Shaping an antibody Fv against the basic face of a PIN domain

An arginine on one helix of the target meets both chains of the starting antibody, lying among aromatic rings and between two aspartates. The target is a PIN domain-containing protein from Pseudomonadota, and the binder is an Fv. Every structure and binding outcome described here comes from computation, and none from measurement.

Target sequence: MNEGPRLIVLDTNVVLDILHFDEALTRPLRTALETGILHGAVSEATFGEWTRVLTYPVFRLSPAHQAERSATYRAWCDFFTPPAVTGVARCRDRDDQKFLDLAAGLSIPLVSKDRAVLKLRRRRHPQPLIFSPLDACAWLAGGS

Starting design: VH: EVKLQESGPSLVKPSQTLSLTCSVTGDSILSHYWSWIRQFPGNRLEYMGFVDLEGKAEYNPSLKSRISITRDTSKNQYYLDLNSVTTEDTAVYYCANDELDYWGQGTTVTVSS VL: DIELTQSPATLSVTPGNSVSISCRASQSLEDGDGENTLFWYQQKSHESPRLLIKYASEPLSGIPSRFSGSGSGTDFTLSINSVETEDLAVYFCQQDLTDIYTFGGGTKLEIK

Folding the sequences together gives this model.
Amino acid sequence: MNEGPRLIVLDTNVVLDILHFDEALTRPLRTALETGILHGAVSEATFGEWTRVLTYPVFRLSPAHQAERSATYRAWCDFFTPPAVTGVARCRDRDDQKFLDLAAGLSIPLVSKDRAVLKLRRRRHPQPLIFSPLDACAWLAGGS
Amino acid sequence: EVKLQESGPSLVKPSQTLSLTCSVTGDSILSHYWSWIRQFPGNRLEYMGFVDLEGKAEYNPSLKSRISITRDTSKNQYYLDLNSVTTEDTAVYYCANDELDYWGQGTTVTVSS
Amino acid sequence: DIELTQSPATLSVTPGNSVSISCRASQSLEDGDGENTLFWYQQKSHESPRLLIKYASEPLSGIPSRFSGSGSGTDFTLSINSVETEDLAVYFCQQDLTDIYTFGGGTKLEIK
């Protein structure tokens, strides 16, 4: 029996596409998060990045809007202390490593647009399953 | 199976713009980063640049002022424009995926008066 | 900007003998995992390049076992044991540590 929501790690740029930019490509993911079929998995470090990014001047968000966006994403997520894991692929972009570690530790997919993260698919070493946003939508639609 | 095919003119005059098309079948161009590479007479390979999942491109600095890589997602194609060509731009032009494990057959472009 | 220097530029070999092709990088190609981001390609006449070896030492599936890669940091070697006539090609190294990839100048393998 499949009980409870499917779990996925979203890098911050994917969360921006879903929540801030409302991009058409990621709307299947947004709908799944809103209905509770899909939950985001976050750690203190990955959720902390989300809240920090909301403060960037380019987004021009008031503190009230920052809190609203933060609360919306928090409502879609389950919090984890990342499990200890070995053999996780290391990314040249150190800002992305916390997402890889979380996904690998939970044995769930990571969704990313980052070139360095997506290239890790070519490695032989154990790593989390890594999706582009389009691939994540296909994975969600396939129910597997 | 992913397949890539270059198309465009084989002869371009100096100072004109070289325009090439890469047609991709077997996968969506929205799922990957895509590259242009060229090969000069004498075998030297030069990576020209790539286009990302959102249609943003990055270019080899040696070409930055002359090159544009764009795409049309409805046709599943991406493009190379190289402005102000000289005879030194004579080469075989390849499209490829970001990992460089799928390459087109290449198209020879000669820049000559 | 990472330069890759291949040597020799040309090799001539009798079938059955073994050869080695060198690629030297102007800086270390190790990424954050310690993986060597160096790749080897074979290009036969009138064909596009074909990836042989990824991450310095990992052959692609279907590549003949006589091809192997070794090295780390700045110094890398492609080895072909017991060369066959079908191995006539130009061989290239390529790095993918930087966003704009670079290639070695190529090594032409000629068969006697």

The prefixes H: and L: mark the binder's heavy and light chains, each numbered sequentially, and residues without a prefix belong to the target. The arginine is Arg115, which shares its helix with Lys119 and Arg122. Nearby loops supply Arg90, Arg92, Lys113, Arg123 and Arg124. Each variant is built on the running best, initially the starting design.

The first variant is H:S31G + H:D98L. H:Ser31, in CDR-H1, hydrogen-bonds to Asp135, and H:Asp98, in CDR-H3, forms a salt bridge with Arg115. Predicted affinity falls sharply relative to the running best. The glycine only grazes Ser132, while the leucine lies against Arg115 and Lys119 without balancing either charge. Hydrogen bonds from three binder tyrosines also disappear, so the cost probably reflects a wider loss of polar contacts.

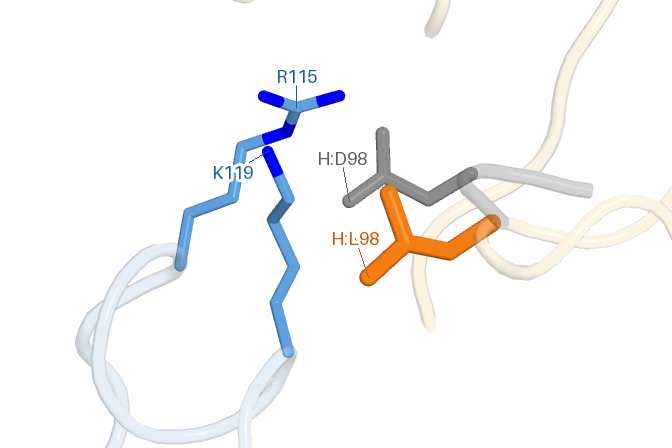
H:D98L beside Arg115 and Lys119, with the old side chain gray, the new one orange and target residues blue. The close-ups each come from a single predicted structure, whose polar contacts are dashed; the text goes by what most predictions agree on, which may be fewer bonds.

H:D98P + L:D33N removes the same aspartate and another in CDR-L1, which pairs with Arg123 and hydrogen-bonds to the Arg90 backbone. In the model, this looks like a step backward. The asparagine keeps the backbone bond, but both salt bridges go, and H:Tyr33 loses several contacts. Neutralizing two acids against so basic a surface is a likely cause.

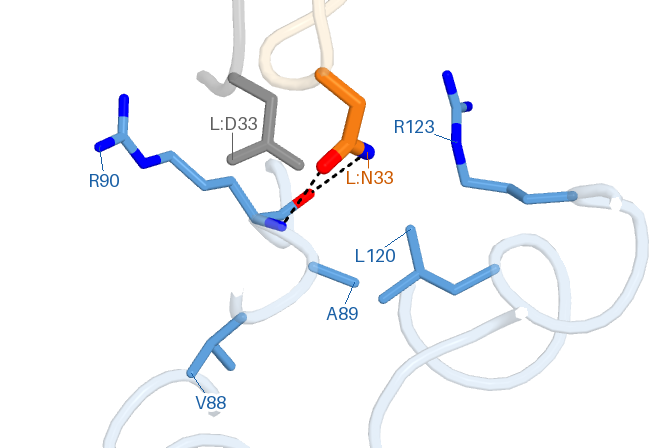
L:D33N with Ala89, Arg90 and Arg123.

In H:S28E + L:Y101K, the serine only brushes Leu134, whereas the CDR-L3 tyrosine rests against Arg115 and Lys119 and hydrogen-bonds to both. This variant's affinity is estimated to be far lower than that of the running best. No reliable pose emerges, so new contacts cannot be read, but a lysine between two positive side chains would plausibly be repelled.

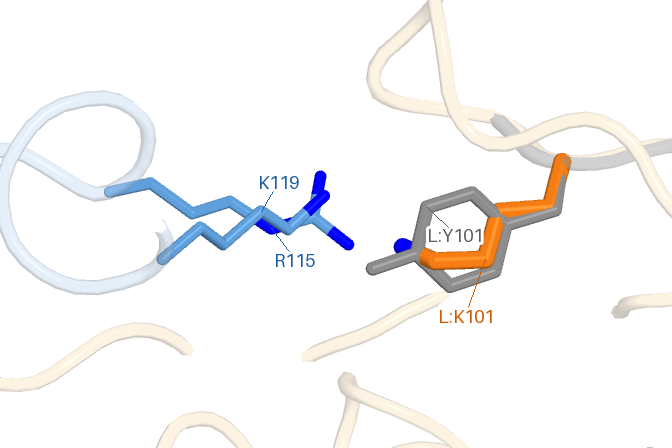
L:Y101K near Arg115 and Lys119, with the variant superimposed on the earlier design's pose.

H:E99D + L:T37L shortens a CDR-H3 glutamate that lies against Arg122 and bonds to it through the backbone, and replaces a CDR-L1 threonine with no stable contact. The predicted interface is likely better than that of the running best, and both swaps are carried forward. H:Asp99 forms a salt bridge with Arg122, while L:Leu37 only skims Arg92. The shorter acid may place its charge better, although neither swap is tested alone.

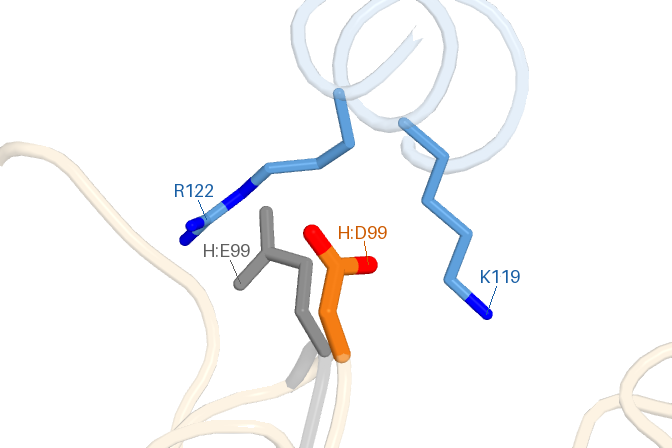
H:E99D with Lys119 and Arg122.

H:Y33F + H:E54D alters two neighbors of Lys113. The CDR-H1 tyrosine hydrogen-bonds to its backbone and touches Arg115 and Leu118, and the CDR-H2 glutamate pairs with its side chain, close to the like-charged Asp17. Per the model, the pair probably boosts affinity, and it becomes the running best. H:Phe33 keeps the contact with Arg115, and H:Asp54 keeps the salt bridge, still near Asp17. The contacts do not explain the gain, though a partly buried hydroxyl can cost more in lost hydration than its bond repays.

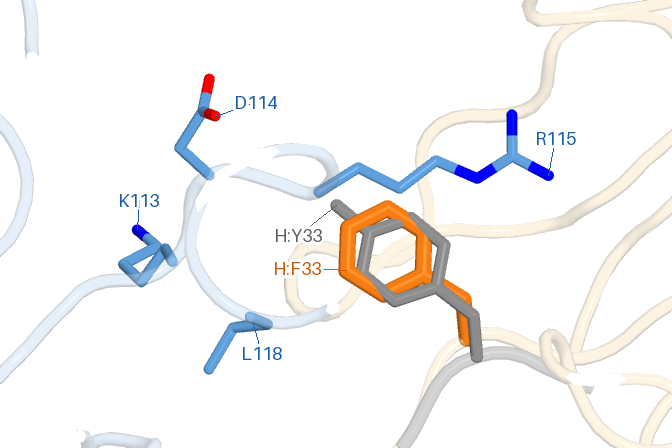
H:Y33F with Lys113, Arg115 and Leu118.

H:F33D + L:E58Y replaces the ring against Arg115 and the CDR-L2 glutamate that pairs with Arg124. Modelled affinity decreases steeply. H:Asp33 gains a salt bridge with Arg115, but L:Tyr101 stops packing against that arginine, and L:Tyr58 touches Arg124 without pairing. Arg115 already has two acidic partners, so a third may be worth less than a ring, and the lost Arg124 bridge may add to the cost.

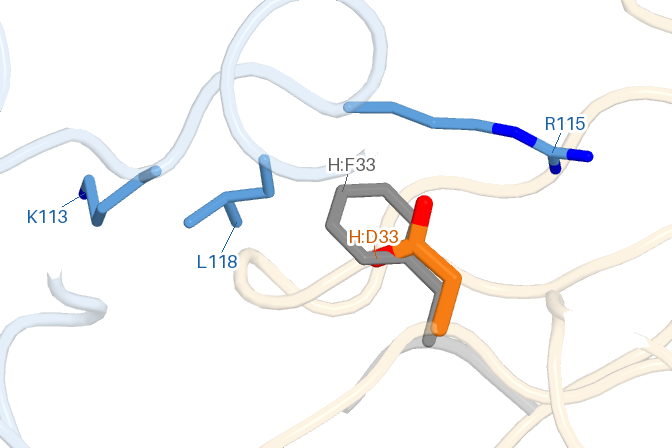
H:F33D with Lys113, Arg115 and Leu118.

L:F39D + L:K54E brings two acids toward Arg122, replacing a CDR-L1 phenylalanine that touches it and a framework lysine that hydrogen-bonds to its backbone. The prediction looks like a setback. L:Glu54 forms a salt bridge with Arg122, but L:Asp39 finds no lasting partner. Extra negative charge apparently fails to repay the lost packing and backbone bonds.

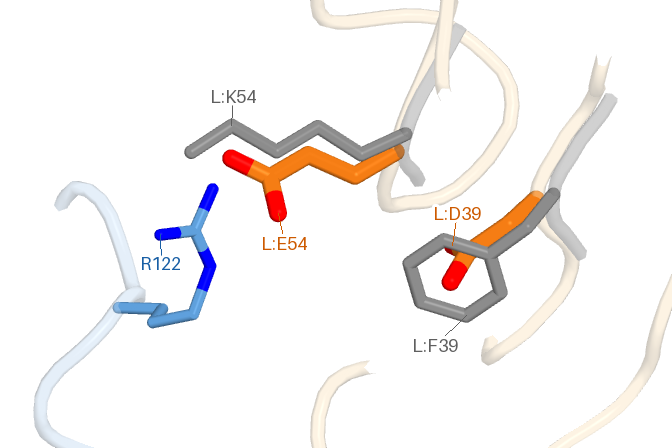
L:K54E and L:F39D around Arg122.

H:F33K + L:D99N changes the ring on Arg115 and a CDR-L3 aspartate that pairs with both Arg92 and Arg115. Estimated affinity is far below that of the running best, and the model settles on no dependable pose. Adding a positive charge beside Arg115 while removing a counter-charge probably undermines the center of the site.

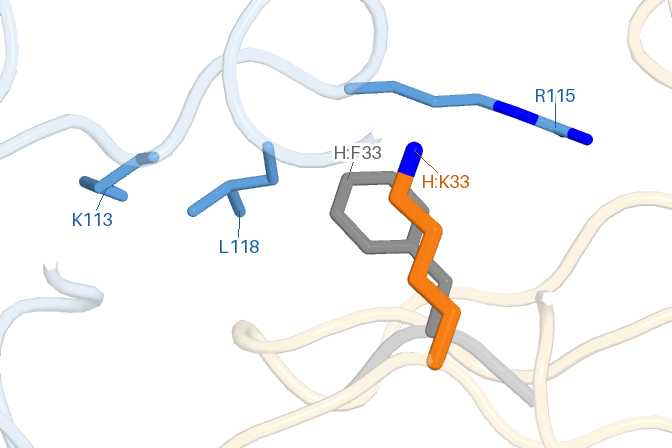
H:F33K with Lys113, Arg115 and Leu118.

H:D54S + L:Y55S puts serines in place of the aspartate paired with Lys113 and the CDR-L2 tyrosine lying across Arg122 and Arg123. The computed interface is likely much worse than that of the running best. H:Ser54 retains only a hydrogen bond to Lys113, L:Ser55 scarcely reaches Arg124, and L:Asp33 loses its bridge to Arg123. The ring may have helped hold these flexible arginines in position.

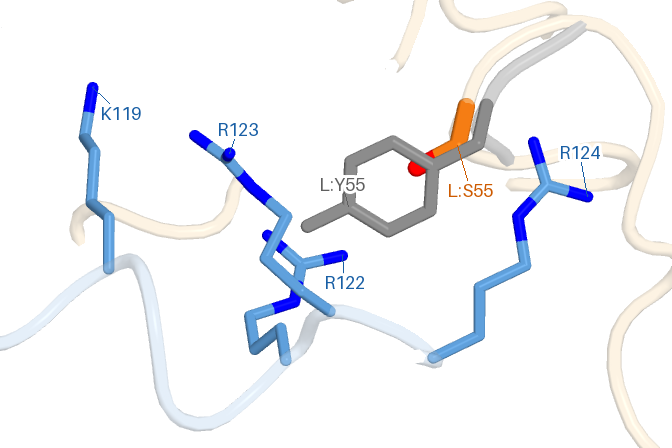
L:Y55S with Arg122, Arg123 and Arg124.

H:S31W + H:D99W enlarges a serine now in only slight contact around Leu134, along with the aspartate paired with Arg122. According to the model, this probably lowers affinity. H:Trp31 reaches Leu25, Lys113, Pro133 and Leu134, and H:Trp99 lies against Lys119 and Arg122. Despite new salt bridges elsewhere, Arg122 loses its pairing at H:99 and contacts with L:Phe39, L:Lys54 and L:Asp96, suggesting that the bulk disturbs its surroundings.

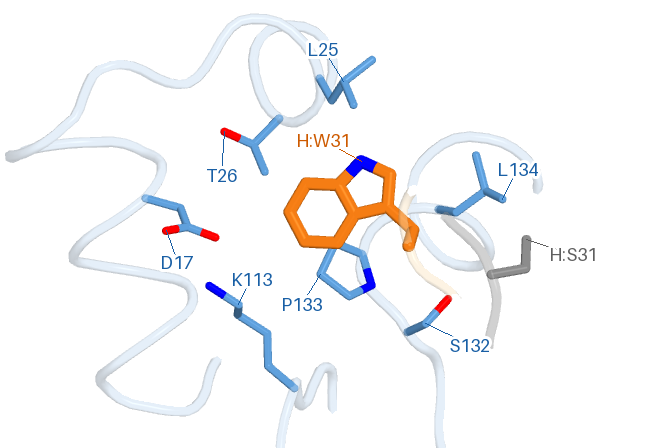
H:S31W with Leu25, Lys113, Pro133 and Leu134.

L:G32L + L:E35V changes a CDR-L1 glycine that hardly meets Arg90 and a glutamate that touches Arg123 without forming a salt bridge. Predicted affinity increases, and this variant becomes the running best. L:Leu32 packs against Arg90 and bonds to it through the backbone, while L:Val35 keeps the Arg123 contact. H:Asp98 gains a bridge to Lys119, although L:Asp96 loses one to Arg122. The aliphatic stems of arginines offer nonpolar surface, which these side chains plausibly exploit.

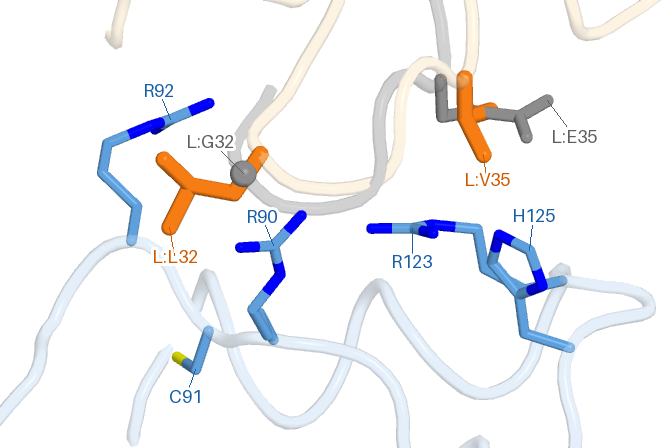
L:G32L and L:E35V with Arg90, Arg92 and Arg123.

H:F33Y + H:L53Q restores the hydroxyl to the ring on Arg115 and makes a CDR-H2 leucine touching Lys113 polar. As modelled, this looks like a step down. The tyrosine hydrogen-bonds to the backbones of Lys113 and Arg115, and the glutamine still touches Lys113. The contacts show no clear loss, but the result agrees with the earlier hint that this region prefers nonpolar side chains.

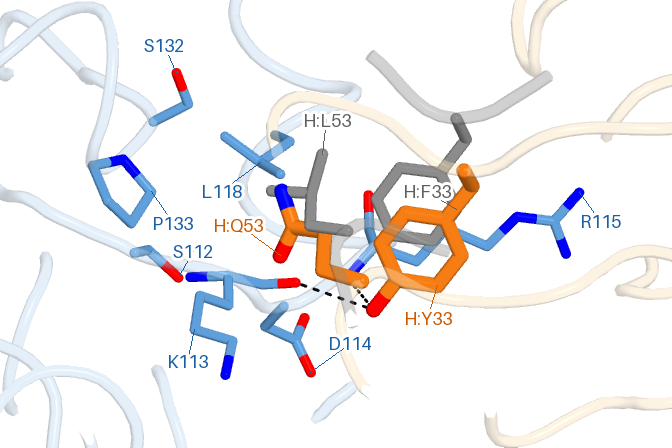
H:F33Y and H:L53Q with Lys113, Arg115 and Leu118.

L:N36S + L:D96E replaces a CDR-L1 asparagine with no consistent contact and lengthens the CDR-L3 acid paired with Lys119. Affinity is estimated to be close to that of the running best, which is retained. The serine likewise makes no firm contact, and L:Glu96 bridges both Lys119 and Arg122. Both already have acidic partners, which may explain why another adds little.

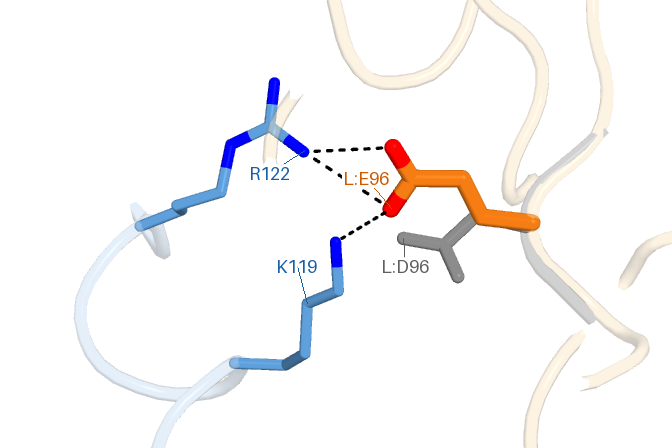
L:D96E with Lys119 and Arg122.

H:D98S + H:D99G removes the adjacent CDR-H3 acids that between them pair with Arg115, Lys119 and Arg122. The predicted interface is likely far poorer than that of the running best. The serine hydrogen-bonds to Arg115 and the glycine backbone to Arg122, but neutral bonds seem a weak substitute for charge pairing here.

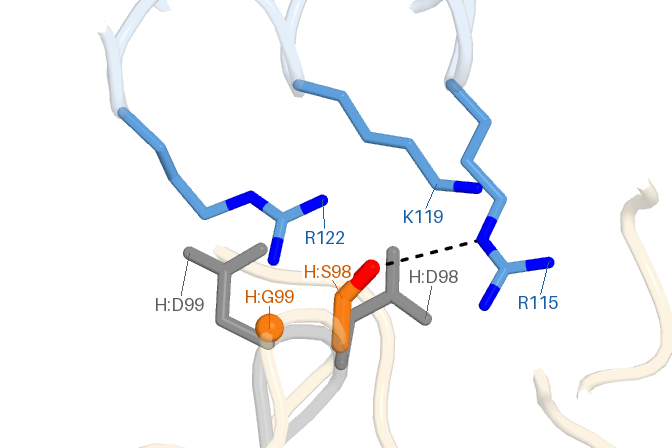
H:D98S and H:D99G with Arg115, Lys119 and Arg122.

L:L32G + L:E58Y takes away the leucine on Arg90 and the glutamate paired with Arg124. Per the model, this probably weakens binding. The glycine makes only marginal contact, L:Asp33 loses its bridge to Arg90, and the tyrosine again touches Arg124 without pairing. The result is consistent with both original side chains contributing, but does not separate them.

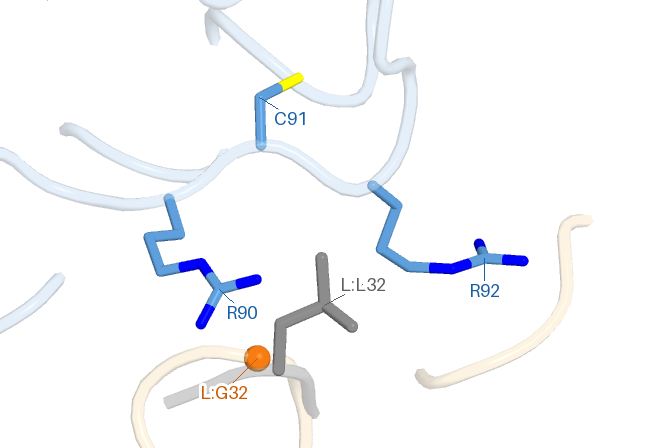
L:L32G with Arg90, Cys91 and Arg92.

L:V35I + L:D96E lengthens both the valine on Arg123 and the aspartate paired with Lys119. Modelled affinity is roughly maintained, and the running best stands. The isoleucine keeps the Arg123 contact and the glutamate again reaches Lys119 and Arg122, so both positions appear to tolerate an extra carbon.

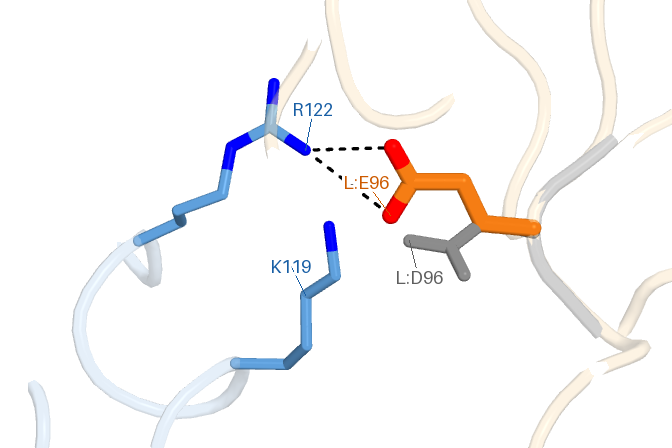
L:D96E beside Lys119 and Arg122.

The best design overall carries H:Y33F + H:E54D + H:E99D + L:G32L + L:E35V + L:T37L. It has a confidently modelled interface and is predicted to bind far better than the starting design.

Final design: VH: EVKLQESGPSLVKPSQTLSLTCSVTGDSILSHFWSWIRQFPGNRLEYMGFVDLDGKAEYNPSLKSRISITRDTSKNQYYLDLNSVTTEDTAVYYCANDDLDYWGQGTTVTVSS VL: DIELTQSPATLSVTPGNSVSISCRASQSLEDLDGVNLLFWYQQKSHESPRLLIKYASEPLSGIPSRFSGSGSGTDFTLSINSVETEDLAVYFCQQDLTDIYTFGGGTKLEIK

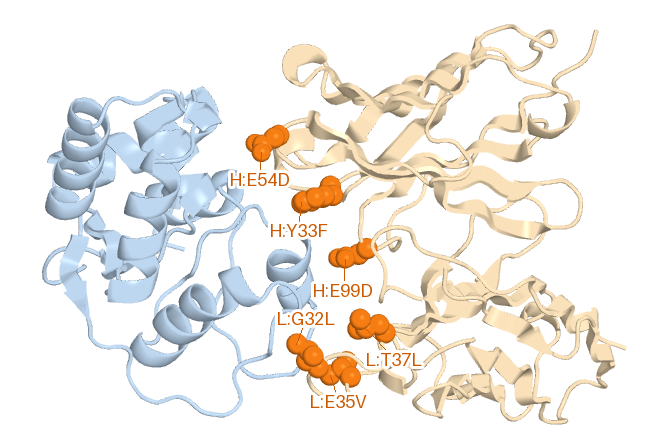
The whole final complex, with the target pale blue, the binder pale orange and side chains that differ from the start as orange spheres.

The predictions favor a binder that meets this basic surface with both acids and packing side chains, although paired swaps leave individual contributions uncertain. Around Arg115 and Lys119, they favor aspartates at H:98 and L:99, either acid at L:96, phenylalanine at H:33 and tyrosine at L:101. Acids at H:54, H:99, L:33 and L:58 serve Lys113, Arg122, Arg123 and Arg124, respectively. Tyrosine at L:55 covers Arg122 and Arg123, while leucine at L:32 and H:53 and valine or isoleucine at L:35 suit contact with the long basic side chains. The predictions disfavor placing lysine beside Arg115, neutralizing paired acids, crowding Arg122, and replacing aromatic rings with acids or serine, even where a new salt bridge forms.